Student: A tryptophan on Escherichia coli YjeI, an uncharacterized protein, lies against several side chains of an 81-residue minibinder.

The target is: NELSAAGQSVRIVDEQPGAECQLIGTATGKQSNWLSGQHGEEGGSMRGAANDLRNQAAAMGGNVIYGISSPSQGMLSSFVPTDSQIIGQVYKCPN

The starting binder is: HHDRGLTAEEVVSALKNGYRRVRAEGRPLSEDELRREMAKYAAEEVARERGLSRNEYDFVKSIFYSILKQNPALFEYLINN

Predicted complex (target, then binder):
């Protein structure tokens, strides 16, 4: 999944956004593309999964994503879920 | 090639290597601090191997931390073996 022009302005951060930011919702990646085993070598894409989430955040009017997780993860060896979702909290921050 | 996803083996290996780096530092850490440091070092390894941007690194780091937090059996396996 390619990063859209709007998605290019969305940042992923590892600290909770400050009080100047407004939490506007949750973005969901419906494809579990960050693992190659679910789509073969070309089906999986680390960058594509990140781009999809950023594009969704932009479509919601956000510019920051915090708290990205994969809540449907089990054991990763032979018990990796085939339908892993990626979610993140979308914020609108000034500038 | 560098854009392919991670296999489960690659994820487990990166997290194990992250634990080894934390252990080599010898600092006492809470379990959650240990999870965060393991995720940090593991994501650094993946970012180096794949040429990830800062946003892509933060994406991977967040995913790795969530895996360790949501899978206590995996976490315990990694720190005890």
């Amino acid at each position: 999944n390619e990063l859209s022009a709007a998605g290019q302005s969305v940042r992923i951060v590892d600290e909770q956004p400050g009080a100047e930011c407004q939490l506007i919702g949750t973005a969901t990646g419906k494809q579990s593309n960050w693992l190659s085993g679910q789509h073969g070598e070309e089906g999986g894409s680390m960058r594509g999964a990140a781009n999809d989430l950023r594009n969704q955040a932009a479509a919601m009017g956000g510019n920051v994503i915090y708290g990205i997780s994969s809540p449907s993860q089990g054991m990763l060896s032979s018990f990796v879920p085939t339908d892993s979702q990626i979610i993140g909290q979308v914020y609108k921050c000034p500038n | 090639h560098h854009d392919r996803g991670l296999t489960a083996e690659e994820v487990v290996s990166a997290l194990k290597n992250g634990y080894r780096r934390v252990r080599a530092e010898g600092r006492p850490l809470s379990e959650d601090e240990l999870r965060r440091e393991m995720a940090k070092y593991a994501a650094e390894e993946v970012a180096r191997e794949r040429g990830l941007s800062r946003n892509e690194y933060d994406f991977v780091k967040s995913i790795f931390y969530s895996i360790l937090k949501q899978n206590p059996a995996l976490f315990e396996y990694l720190i005890n073996n």

Tutor: Every structure and binding effect we discuss is a computational prediction, not a measurement.

Student: Binder R50, in helix 2, hydrogen-bonds through its backbone to target R47. Is R50W worth it?

Tutor: Probably, yes. A gain in binding is predicted, and this becomes the template, the best design so far, on which further mutations build. W50 keeps that bond and rests against target M46, probably burying more hydrophobic surface.

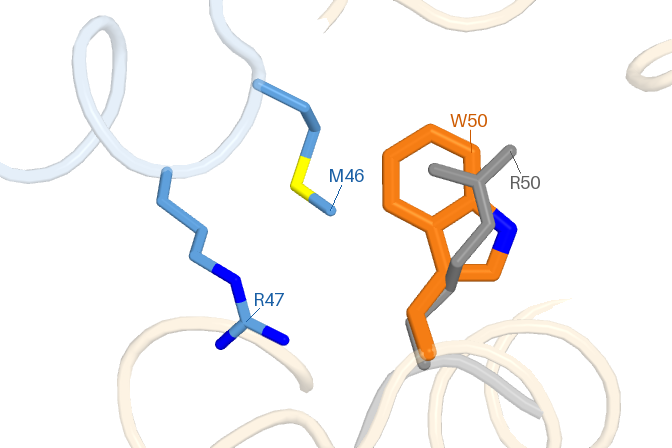
R50W beside target M46 and R47, with the old side chain gray, the new one orange and target residues blue. The close-ups each come from a single predicted structure, whose polar contacts are dashed; some don't hold up in repeat predictions, and the text doesn't count them.

Student: In helix 3, N55 touches target I12 and R54, D58 touches I12 near the like-charged D14, and S62 touches I68. Does N55D/D58S/S62L improve the binder?

Tutor: It appears so in the model, making this the template. D55 forms salt bridges with target R11 and R54, S58 hydrogen-bonds to the target's I12 backbone, and L62 reaches target D14, Y66 and I68. Better charge matching and packing may contribute, but no single mutation can take credit.

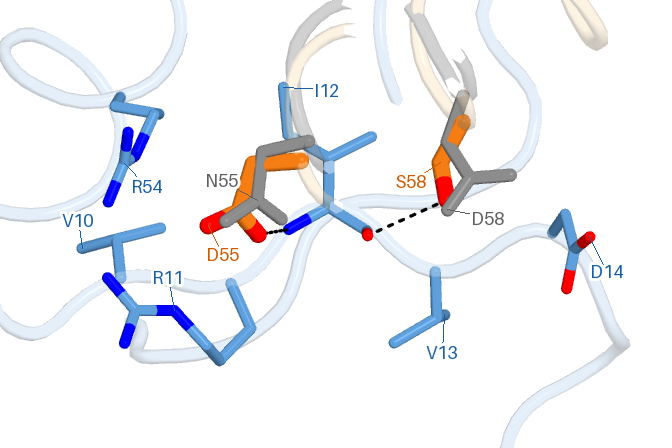
N55D/D58S near target R11, I12, D14 and R54.

Student: Binder K61 forms a salt bridge with target D14. Would skipping K61L mean missing a better binder?

Tutor: No, predicted binding is about the same, so the template stays. Leucine still touches D14, suggesting the charge pair is dispensable.

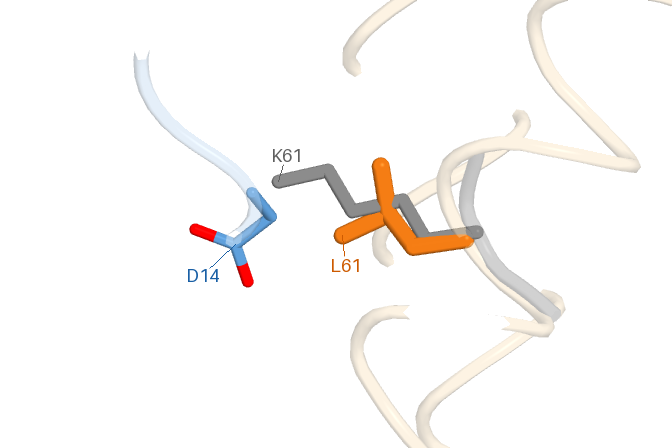
K61L beside target D14.

Student: Binder R21 has no steady contact, D55 pairs with target R11 and R54, and L62 meets target D14, Y66 and I68. Does R21E/D55N/L62G loosen the hold?

Tutor: No, the modelled hold is essentially unaffected, and the template stays. Both salt bridges disappear, G62 only grazes target I68, and E21 remains uninvolved. New hydrogen bonds to target D14 and S69 may compensate.

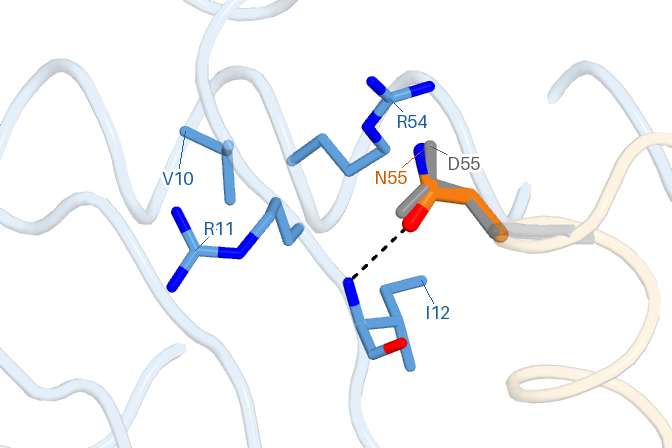
D55N near target R11, I12 and R54.

Student: Binder V11, in helix 1, leans on target W34. Is V11F worthwhile?

Tutor: Probably not; binding is predicted to fall. F11 adds target L35, but binder L6 and F59 lose their packing against W34. The larger ring may displace its neighbours.

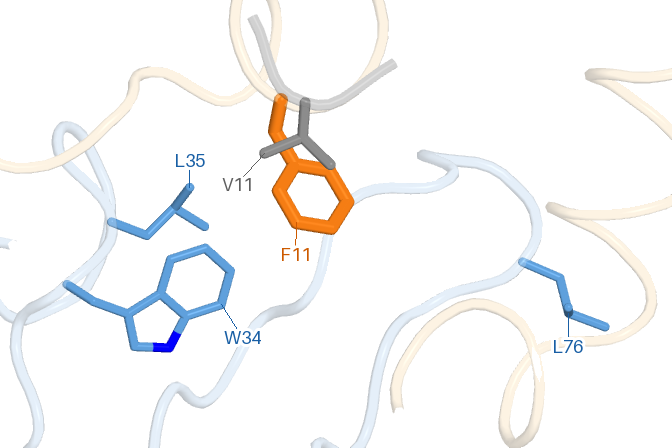
V11F near target W34, L35 and L76.

Student: Binder F64, in helix 3, just brushes target W34. Is F64V an improvement?

Tutor: It appears not; computed binding hardly changes, so F64 stays. Valine makes no steady contact, and the ring probably contributes little to the interface.

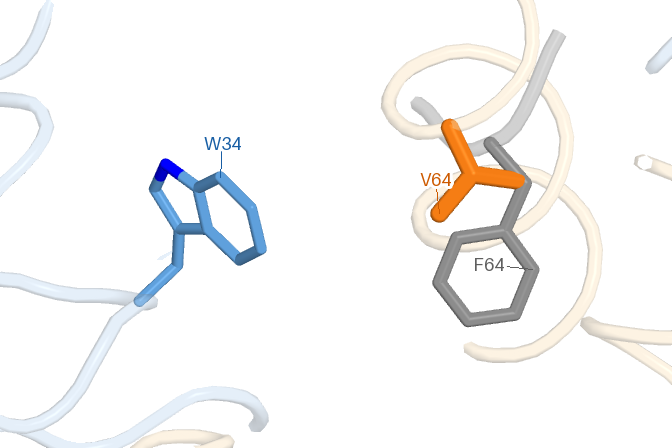
F64V near target W34.

Student: Binder E56, also in helix 3, forms a salt bridge with target R47. Would omitting E56Y cost us a better design?

Tutor: No, drop it; predicted binding declines. Tyrosine touches target R47 and A50 and hydrogen-bonds to N51 and R54, but these apparently cannot replace the charge pair.

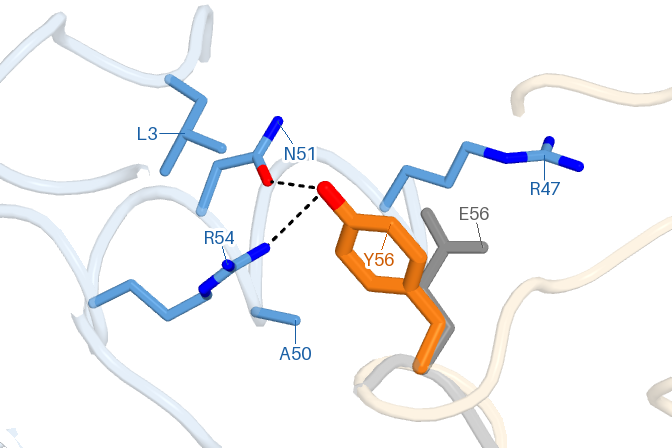
E56Y among target R47, A50, N51 and R54.

Student: Binder L52, in a loop, sits against target M46. Does L52V weaken the hold?

Tutor: Yes, the predicted hold is greatly reduced. Valine only skims target M46 and R47, probably lacking leucine's reach.

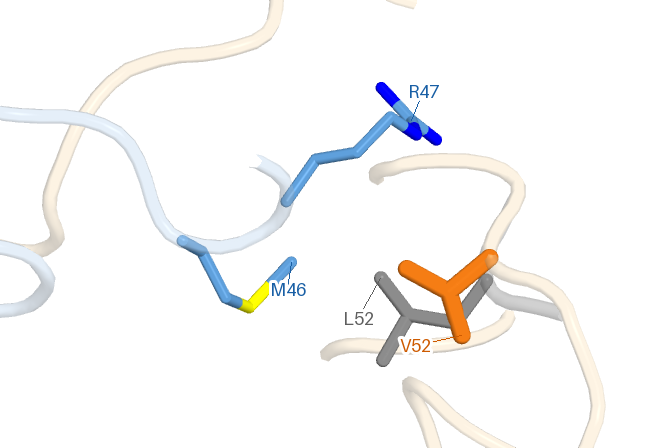
L52V beside target M46 and R47.

Student: T7, in the binder's N-terminal loop, touches target Q38. Is T7M worth making?

Tutor: Probably not; binding is predicted to fall sharply. Methionine meets target P81, the binder shifts, and the loop loses hydrogen bonds to target S36, S45 and M46. Threonine may help position that loop.

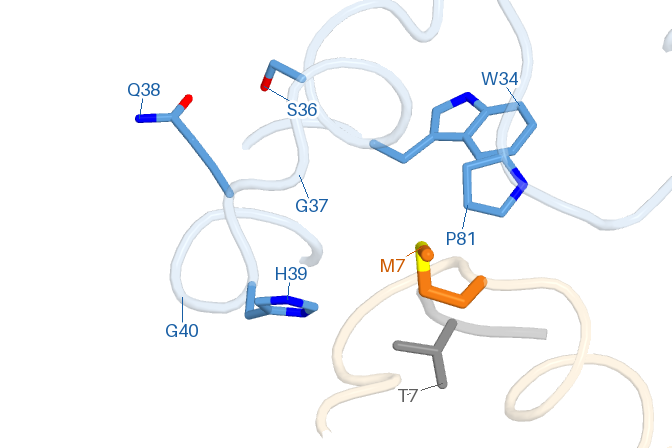
T7M near target Q38, H39 and P81.

Student: Starting again from T7 against target Q38, does T7H improve things?

Tutor: It appears not; modelled binding is far worse. Histidine hydrogen-bonds to target S36 and G37, but its neighbours lose bonds to target S36, G44 and S45. Both larger replacements seem to disturb the loop.

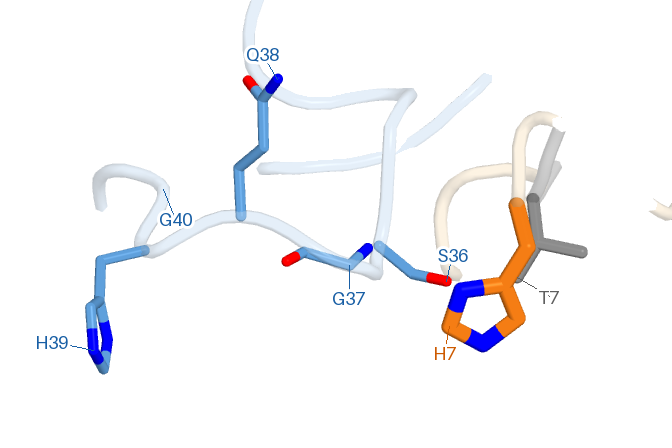
T7H near target S36, G37 and Q38.

Student: Binder R4 bonds backbone to backbone with target M46, R36 grazes target Y66, and K61 pairs with target D14. Would passing over R4I/R36I/K61H forfeit a gain?

Tutor: No, expected binding drops steeply. I4 loses the backbone bond, I36 has no steady contact, and H61 hydrogen-bonds to D14. Loop disruption is plausible, but the three effects cannot be separated.

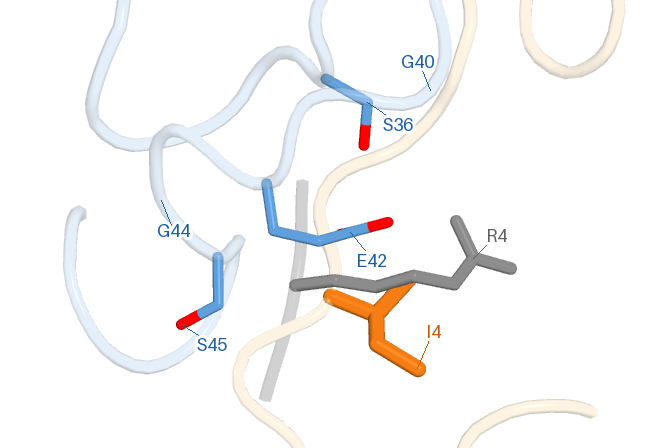
R4I near target S36, E42, G44 and S45.

Student: The template still pairs K61 with target D14. Does K61Y reduce the hold?

Tutor: No, the predicted hold becomes slightly firmer, and this design is the new template. Tyrosine lies against D14 without a salt bridge. Leucine does too, so that contact doesn't explain the small gain.

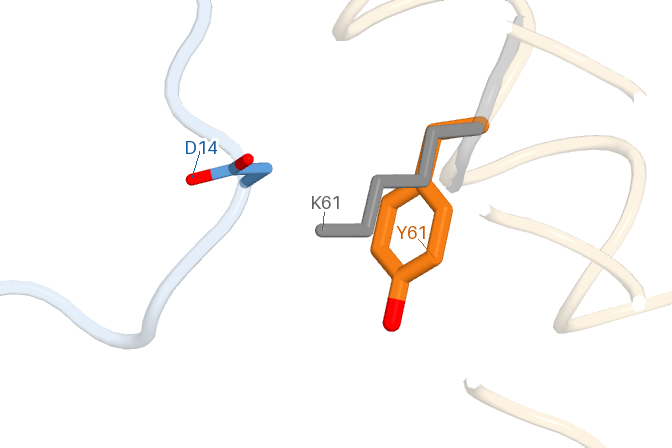
K61Y beside target D14.

Student: Binder L62 now rests on target Y66 and I68. Is L62V worth it?

Tutor: Probably not; a large loss of binding is predicted. Valine touches target D14 and I68 but misses Y66. Glycine is tolerated here alongside other mutations, so size alone is an unlikely cause; valine's branching near the backbone may fit this helix poorly.

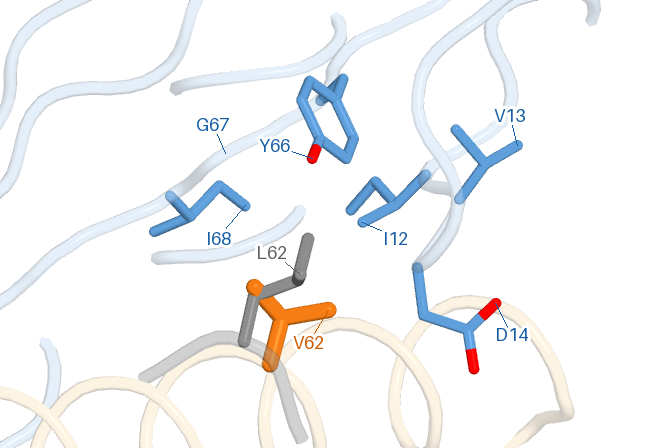
L62V near target D14, Y66 and I68.

Student: Binder Y77, in helix 4, touches target M75. Is the design improved by Y77L?

Tutor: It appears not; predicted binding is about level, so Y77 stays. Leucine makes no lasting contact, suggesting this edge matters little.

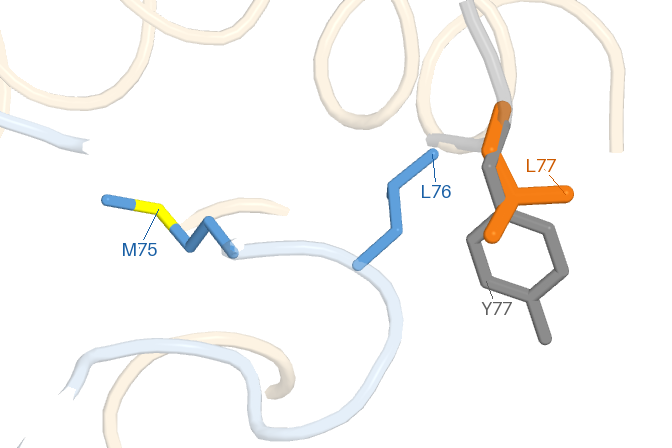
Y77L near target M75 and L76.

Student: Binder V11, F59 and I67 all touch target W34, with F59 also nestled among target M46, A49, A50, L53, I68 and I86. Would leaving out V11W/F59Y/I67N mean missing a better binder?

Tutor: No, drop it; predicted binding is far worse. No reliable bound arrangement emerges, so there are no contacts to interpret. Crowding at position 11 or polar groups on a hydrophobic surface could be responsible.

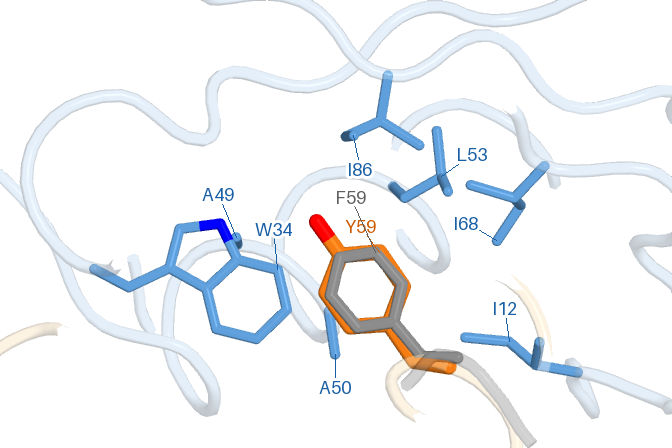
F59Y among target W34, A49, A50, L53, I68 and I86.

Student: Which design is best overall?

Tutor: The one carrying R50W/N55D/D58S/K61Y/S62L. It is predicted to bind far better than the start, with a confidently modelled interface.

Its sequence is: HHDRGLTAEEVVSALKNGYRRVRAEGRPLSEDELRREMAKYAAEEVAREWGLSRDEYSFVYLIFYSILKQNPALFEYLINN

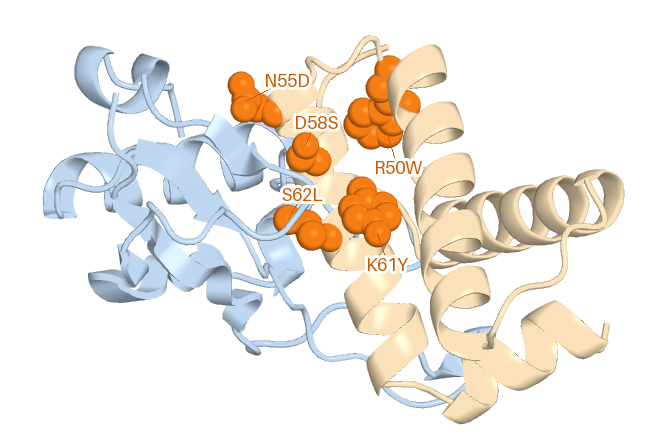
The final complex, with the target pale blue, the binder pale orange and side chains that differ from the start as orange spheres.

Student: What does this target want from a binder?

Tutor: The predictions favor a hydrophobic centre, with binder F59, I63 and I67 around target W34, tryptophan at 50 against target M46, and leucine at 52 and 62. Beside it, they favor binder E56 paired with target R47, and an N-terminal loop that keeps T7 and its backbone hydrogen bonds.

Binder D55 and S58 suit the nearby target charges, although the salt bridges from 55 appear replaceable. Position 61 needs no positive charge and slightly prefers tyrosine, while 64 and 77 tolerate smaller side chains. The predictions argue against bulk at 7 or 11, valine at 52 or 62, and trading the charge at 56 for an aromatic ring, even one that touches more of the target.